# Tuning a minibinder against a crystallin domain

The target is a beta/gamma crystallin domain-containing protein from Actinoallomurus, possibly a single domain of it.

Target sequence: MISVSRKPIKCAGIIAGAATLFMSLFSGPAFAINDVDCVSSDFLQIWYHDGEHSYESLCFANSGTIFPWGHNTIRWIDKVSTGNNDVIIHDDNRTDVYISRWNIVTYPNRPMATNHLTIQ

Starting minibinder: MIKKLEGVESIFPGEPADIYELDDLRFFFYEDGTAYIQLPEGAEDIYEDLMNRFDNDNFSELKEYLEELLNQ

The predicted pose of the binder on its target:
């Protein structure tokens, strides 16, 4: 769940009953999926192209669905590294592609035409 | 330690794969060039070190390397 570690969720704290204490220990809000700098192997990382150009990869953290290039733009995904995330890549040409955490997949000859993805 | 796995189920049902295990890593190579790599949790350094040897995303070189290790 949380991008920094098994989230959100590790403040030093006081225990006064499990539910109450966990509420007291949480210092940050739950985050929606967002772009992050590609600085940790925990993050979902994708490599893609648009027919003429290869781009620098994009990285994402936190659960949710994101349209990285806007709702009307498709890119072709070449490689995925899921890091600590269970992922769905939404392929306009085929059924959705499910990739479990800690997996790396390359797609040199079965391009995924993707406008959005989901971290579960 | 390297092994070529037999009788192990492919990640993609119905698609045969050549499957190798090097230490805790598993590599699935498919006819169309798709490669699927399963890592131990948090072991991306091992993957990155291995991939730096080949200096690209060309997994056919990785497969050849694994086959060479297997045939030593």
């Amino acid at each position: 769940m949380i991008s920094v570690s098994r989230k959100p969720i590790k403040c030093a704290g006081i225990i006064a009953g499990a539910a109450t204490l966990f509420m007291s220990l949480f210092s940050g809000p739950a985050f929606a999926i967002n772009d992050v700098d590609c600085v940790s192997s925990d993050f979902l990382q994708i490599w893609y192209h648009d027919g003429e150009h290869s781009y620098e990869s994009l990285c994402f953290a936190n659960s949710g669905t994101i349209f990285p290039w806007g709702h009307n733009t498709i890119r072709w995904i070449d490689k995925v590294s899921t890091g600590n995330n269970d992922v769905i890549i939404h392929d306009d040409n085929r059924t959705d592609v499910y990739i479990s955490r800690w997996n790396i997949v390359t797609y040199p000859n079965r391009p995924m035409a993707t406008n959005h993805l989901t971290i579960q | 330690m390297i092994k070529k796995l037999e009788g192990v189920e492919s990640i993609f049902p119905g698609e045969p794969a050549d499957i190798y295990e090097l230490d805790d890593l598993r590599f699935f190579f498919y006819e169309d060039g798709t490669a699927y790599i399963q890592l131990p949790e948090g072991a991306e350094d091992i993957y990155e070190d291995l991939m730096n040897r080949f200096d690209n995303d060309n997994f056919s070189e990785l497969k050849e390397y694994l086959e060479e290790l297997l045939n030593q």

All structures and binding effects here are computed predictions, and experiments could tell a different story.

## The paired strand and the helix beside it

The first variant carries Y36F, in strand 4 of the binder, and is predicted to diminish binding. In the starting design, Y36 hydrogen-bonds to target N103 and rests against both N103 and V105. Phenylalanine keeps the ring but lacks the hydroxyl. The variant cannot be placed reliably on the target, however, so it is unclear whether that hydrogen bond accounts for the drop.

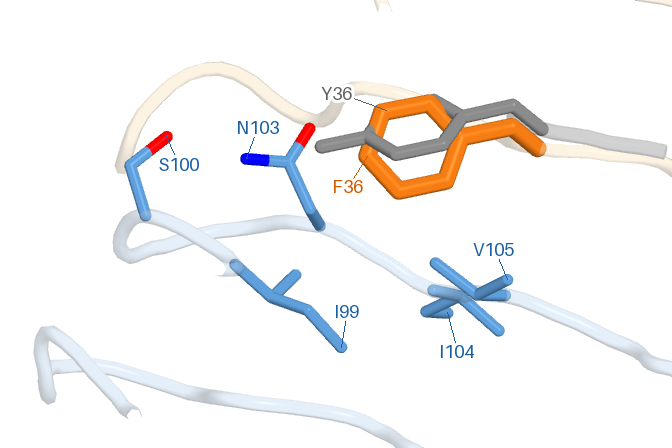
Y36F is shown near target N103 and V105, with the old side chain in gray, the new one in orange and target residues in blue. Throughout, dashed lines are the polar contacts of just the one model drawn; some don't hold up in repeat predictions, and the text doesn't count them.

With L39V+M51K, in the loop after strand 4 and in helix 1, predicted affinity increases greatly. V39 keeps the backbone hydrogen bond that leucine makes to target W102. Whereas M51 has no lasting contact, K51 hydrogen-bonds to target S41 and Q45, makes a backbone hydrogen bond with K79, and lies against target W47, S81 and I104. Lysine plausibly suits this mixed surface because its hydrocarbon stem can cover nonpolar atoms while its amino group reaches polar ones. Binder Y47 also gains a hydrogen bond to target S81. The contacts point to M51K, although neither mutation is tested alone. This variant becomes the parent, the design on which further mutations are made until one outscores it.

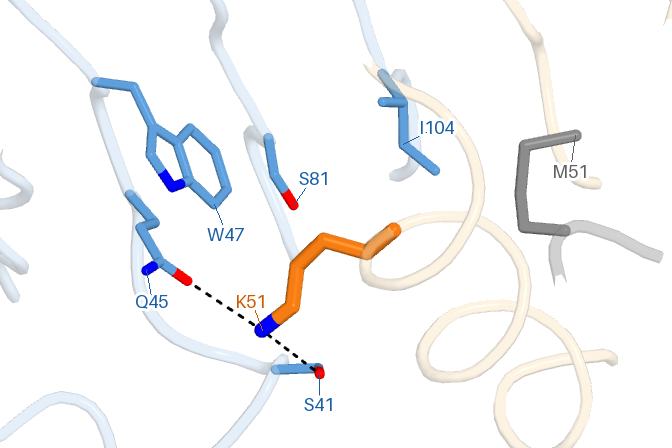
M51K is shown among target S41, Q45, W47, S81 and I104, with the old binder overlaid on the new pose.

A35H+Y47W, in strand 4 and helix 1, scores far below the parent. There, A35 pairs its backbone with target T106, while Y47 nestles among target S41, G83, W102, N103 and I104, hydrogen-bonding to S81 and to the backbones of T82, G83 and N103. The variant yields no dependable binding geometry. Both replacements add bulk, and tryptophan lacks the tyrosine hydroxyl, so crowding or lost hydrogen bonds could be responsible.

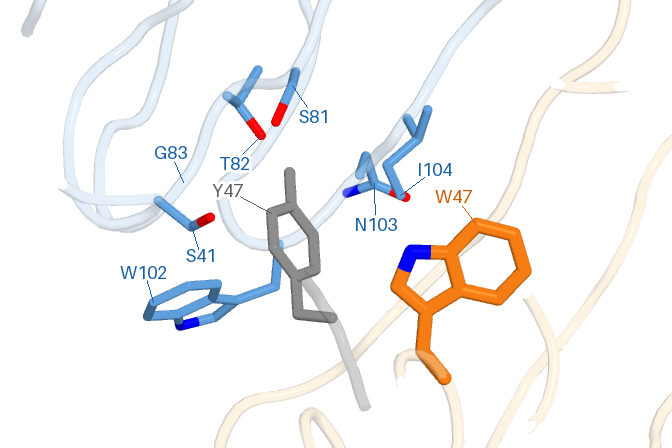
Y47W is overlaid on the parent's pose, near target S81, T82, G83, W102 and N103.

## The loop after helix 1

F54L+D55F leaves computed binding about level. F54 makes a backbone hydrogen bond with target K79 and covers I104 and T106, whereas L54 only grazes T106. Next door, the faint contacts of D55 give way to a phenylalanine lying against target K79. Elsewhere, binder Y47 loses its hydrogen bonds to target S81 and N103, while binder Y36 gains one to N103. Gains and losses may cancel, and the parent is kept.

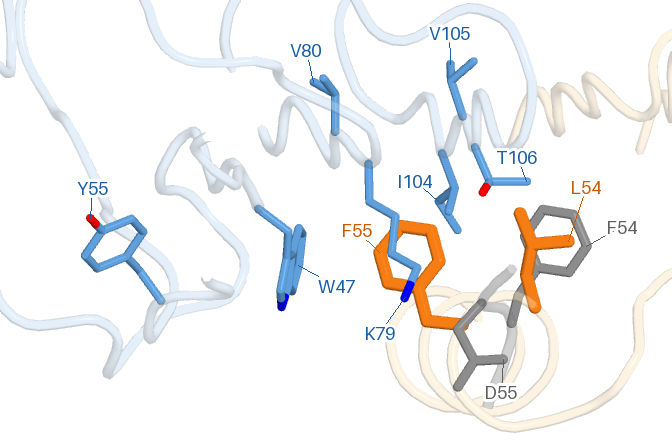
F54L+D55F is shown beside target Y55, K79, I104 and T106.

## Strand 4 and helix 1 around target I104

For I37E+L50F, the predicted effect is strongly negative. In the parent, I37 pairs its backbone with target I104, which L50 brushes from helix 1. The variant sits differently: E37 pairs with target T106 instead, and F50 has no persistent contact. A charge in place of a hydrophobic strand residue could upset the alignment of the strands, as could a larger side chain in the helix.

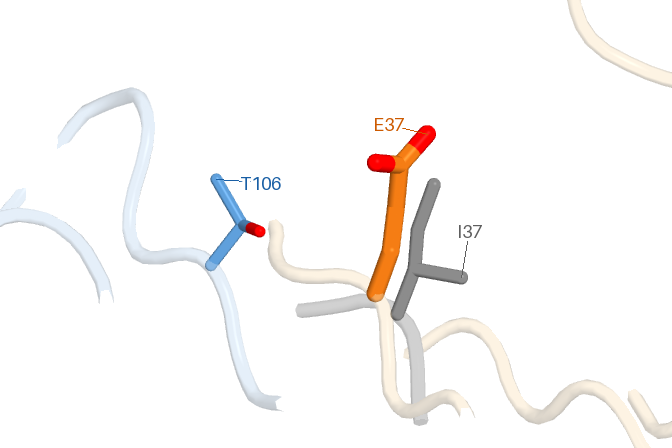
I37E is shown with target T106, with the old binder overlaid on the new pose.

Y36H makes little difference to predicted affinity. Histidine leans on target V105 as tyrosine does, although binder T34 loses its hydrogen bond to target R110. In this parent, a smaller, more polar ring appears adequate at position 36. The mutation is not carried forward.

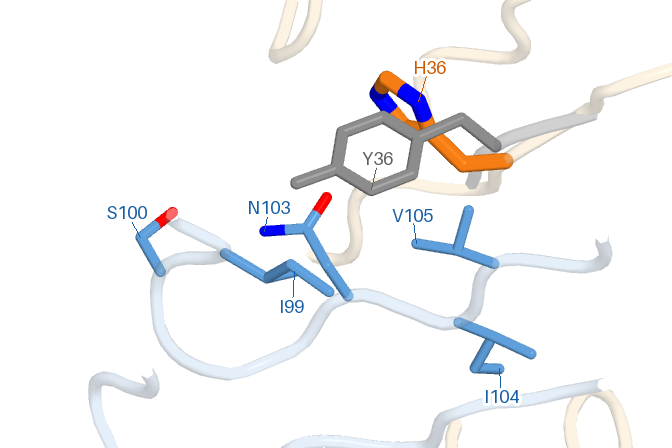
Y36H is shown near target N103, I104 and V105.

With I37T alone, computed binding goes down. The backbone hydrogen bond to target I104 survives, but binder F54 loses contact with target T106. Threonine is branched like isoleucine and also suits strands, yet it is smaller and polar. Backbone pairing is therefore probably only part of this residue's job, with its hydrophobic side chain supporting the packing nearby.

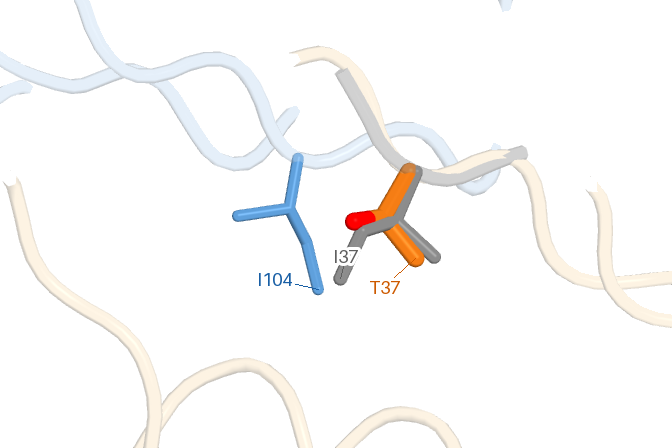
I37T is shown next to target I104.

L50R is predicted to diminish binding sharply. L50 only skims target I104, and arginine finds no stable partner on the target. Other losses appear around it: binder Y47 and K51 both let go of target S41, and binder F54 leaves target T106. The leucine may help hold helix 1 in position, a role poorly suited to a long, charged side chain. A residue can matter even when it makes little direct contact.

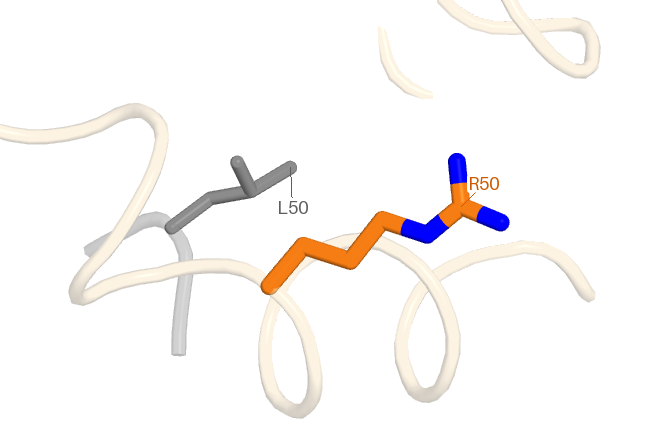
L50R is shown with the old binder overlaid on the new pose and no target residue near enough to draw.

E41M+L50A scores below the parent. Loop residue E41 rests against target W102, and methionine fails to keep that contact despite being more hydrophobic. A50 retains the marginal contact with target I104 but offers less bulk to support the helix. Either change could explain the decline, and the parent still carries only L39V+M51K.

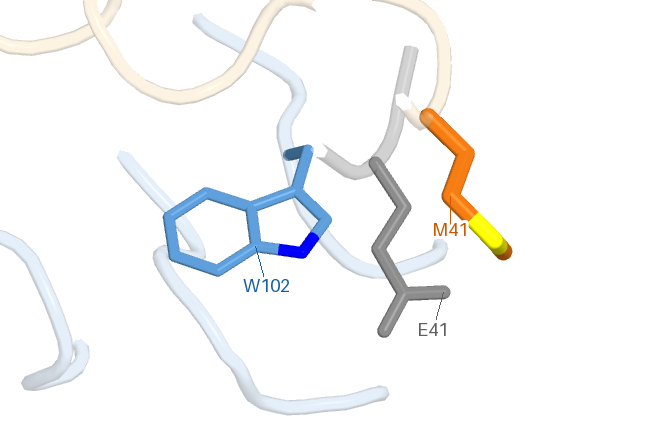
E41M is shown beside target W102.

## Contacts with the target's loops

E15D, in a binder loop, has an essentially neutral predicted effect. Aspartate keeps the salt bridge to target R110, and binder F12 picks up a contact with target V97. Arginine is long and flexible, which may let it accommodate the shorter acid. The parent retains E15.

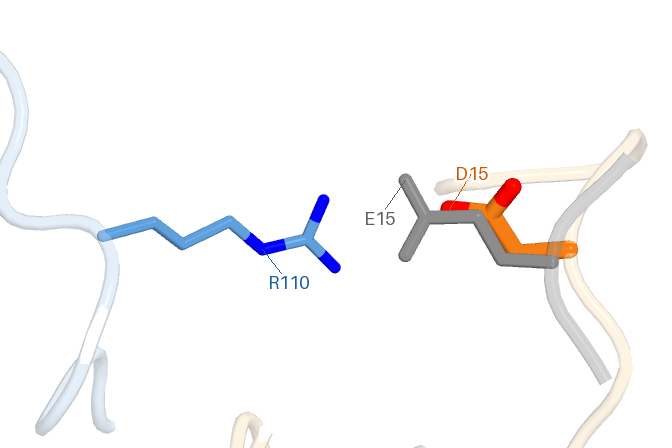
E15D is shown with target R110.

E44K reverses a charge in helix 1 and scores about the same as the parent. E44 lies against target W102, while K44 instead forms a salt bridge with target D42, and binder F59 loses its contact with target P108. Surface salt bridges often add little because water already solvates both charges well, which may be the case here. E44 stays.

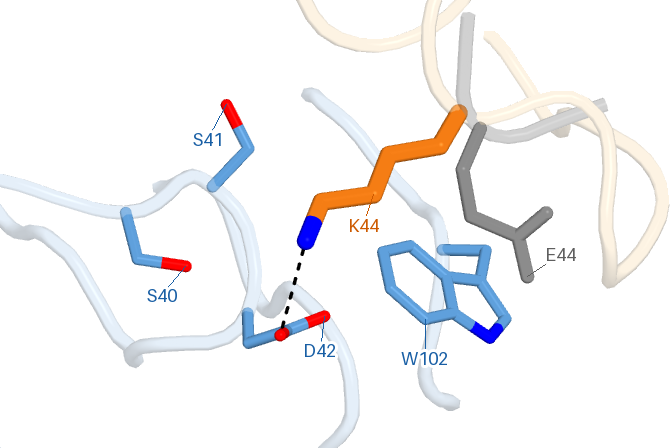
E44K is shown near target S41, D42 and W102.

With the loop mutations D32L+V39L, predicted affinity decreases steeply. L32 keeps a backbone hydrogen bond to target N109 but loses the aspartate's salt bridge and packing with R110. L39, the starting residue restored, now makes its backbone hydrogen bond with target N103 instead of W102, and binder K51 loses its bond to target S41. Removing an acid beside an arginine is a plausible cost, but it cannot be separated from the change at position 39.

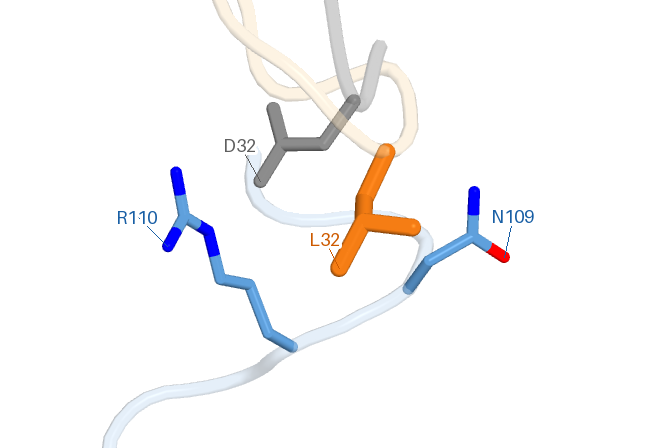
D32L is shown beside target N109 and R110.

## The helices and the loop between them

Y47W+N56D sends computed binding down a long way. Of the tyrosine's extensive network, the binder's new tryptophan keeps only the contact with target I104, and D56 gives up the asparagine's contact with target P108. The binder shifts, and its K51 disengages from target S41, Q45 and W47. Both variants containing Y47W fare badly, suggesting that the site fits tyrosine closely, though each includes a second mutation.

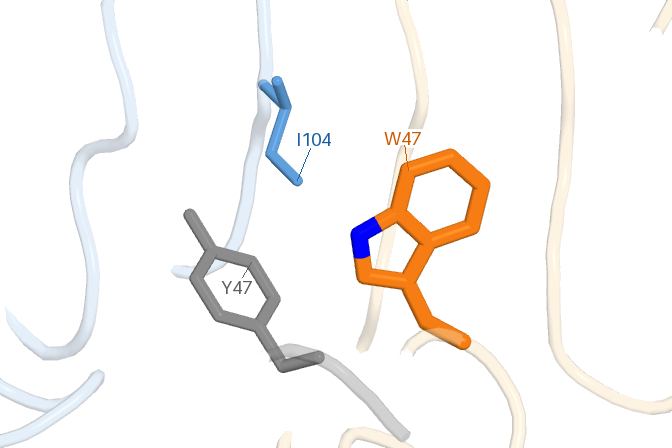
Y47W is shown with target I104, with the old binder overlaid on the new pose.

F59M, in helix 2, is predicted to boost binding. F59 sits against target P108, whereas methionine lightly touches T106, and binder F12 gains a contact with target V97. These small differences do not clearly explain the gain, especially as the same F12 contact accompanies the neutral E15D. A flexible side chain may simply fit more easily than a rigid ring. F59M joins L39V+M51K in the parent.

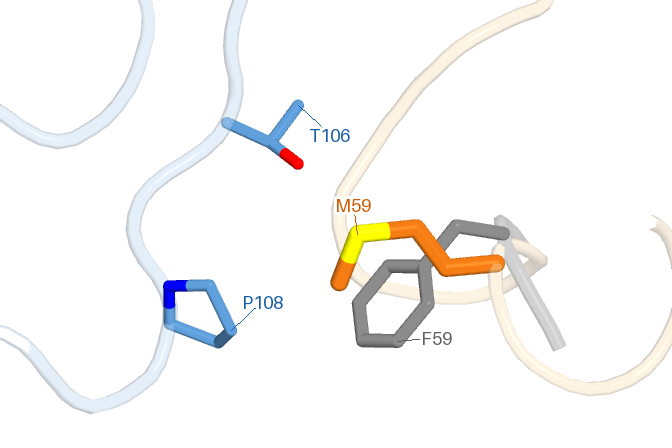
F59M is shown near target T106 and P108.

## Strand 4 and its surroundings

D32H+V39K alters the loops at both ends of strand 4, and the predicted effect is heavily negative. H32 still touches and hydrogen-bonds to target R110, but the salt bridge and the backbone bond to N109 are gone, and binder T34 loses its hydrogen bond to R110. K39 preserves the backbone pairing with target W102. Histidine is mostly uncharged at neutral pH, so this result, like the one involving D32L, is consistent with a need for negative charge. In both cases, though, position 39 changes too.

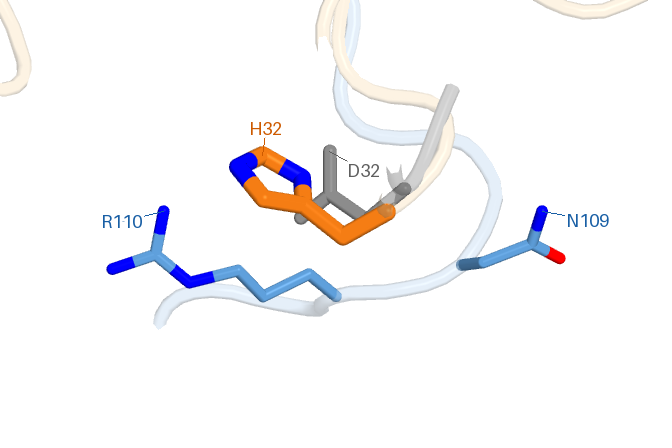
D32H is shown beside target N109 and R110.

Y36T+K51W scores far below the parent. T36 keeps the contact with target V105 but not with N103. W51 lies against target S40 and S41, abandoning the lysine's hydrogen bonds and its contacts with target W47, S81 and I104. A broad, rigid indole cannot imitate a slender chain with a charged tip, making K51W the likelier cause, although it is not isolated.

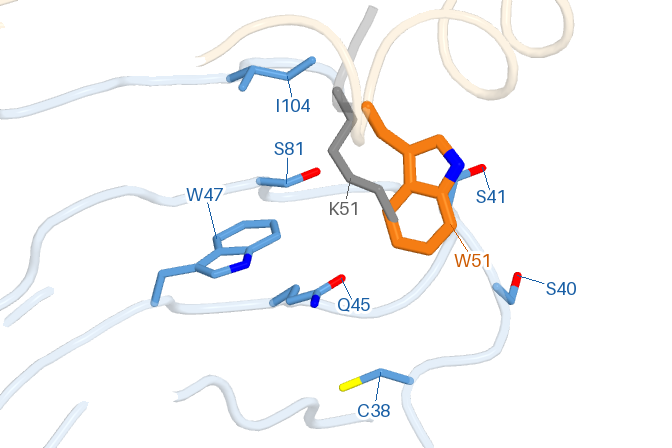
K51W is shown among target S40, S41, Q45, W47, S81 and I104.

With L25I+Y36V, predicted affinity increases. Position 25, in strand 3, has no sustained target contact with either side chain. V36 stays against target V105 but loses the tyrosine's contact with N103, and binder A35 loses a hydrogen bond to target T106 while keeping its backbone pairing. The contacts do not account for the improvement. Isoleucine and valine both branch at the beta carbon and favor strands, so they may steady the binder's own sheet. Both mutations are kept.

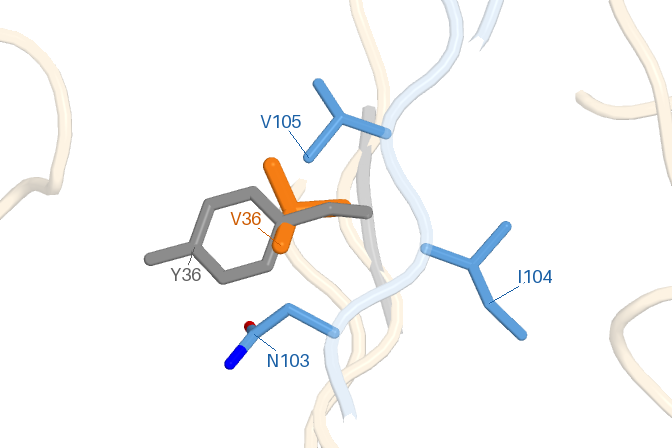
Y36V is shown near target N103, I104 and V105.

## The interface as a whole

The best design carries L25I+Y36V+L39V+M51K+F59M. It scores far above the starting design, and its interface is predicted with confidence.

Final sequence: MIKKLEGVESIFPGEPADIYELDDIRFFFYEDGTAVIQVPEGAEDIYEDLKNRFDNDNMSELKEYLEELLNQ

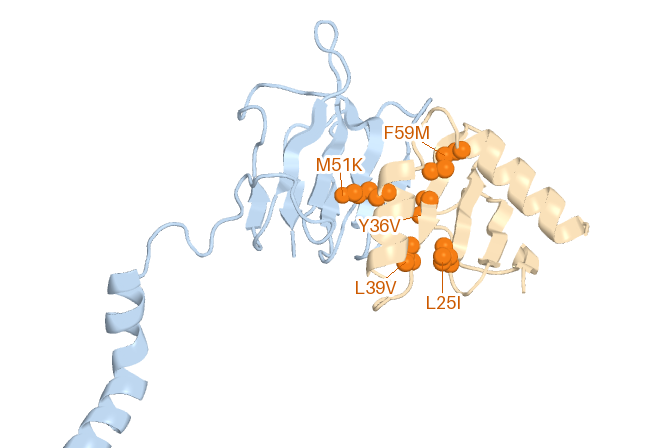
The whole final complex is shown with the target in pale blue, the binder in pale orange and the side chains that differ from the start as orange spheres.

The predictions favor a binder that pairs its backbone with the target's, joining binder positions 35, 37 and 39 to target T106, I104 and W102. The preferred side chains along this stretch are nonpolar: alanine at 35, isoleucine at 37 and valine at 39. A polar replacement at 37 is best avoided. Position 36 lies against target V105 and accepts tyrosine, histidine or valine, although phenylalanine scores lower in the starting design.

On helix 1, the predictions favor tyrosine at 47 and lysine at 51, each combining packing near target I104 with hydrogen bonds to the polar groups around it. Leucine at 50 appears to support them, and on helix 2, methionine is preferred to phenylalanine at 59. Facing target R110, the favored arrangement is aspartate at 32, a hydrogen-bonding threonine at 34 and either acid at 15.

There is room for variation at binder position 44, and at 54 and 55 when changed together. The predictions argue against arginine at 50 and, on the less direct evidence of paired mutations, against tryptophan at 47 or 51 and against losing the negative charge at 32.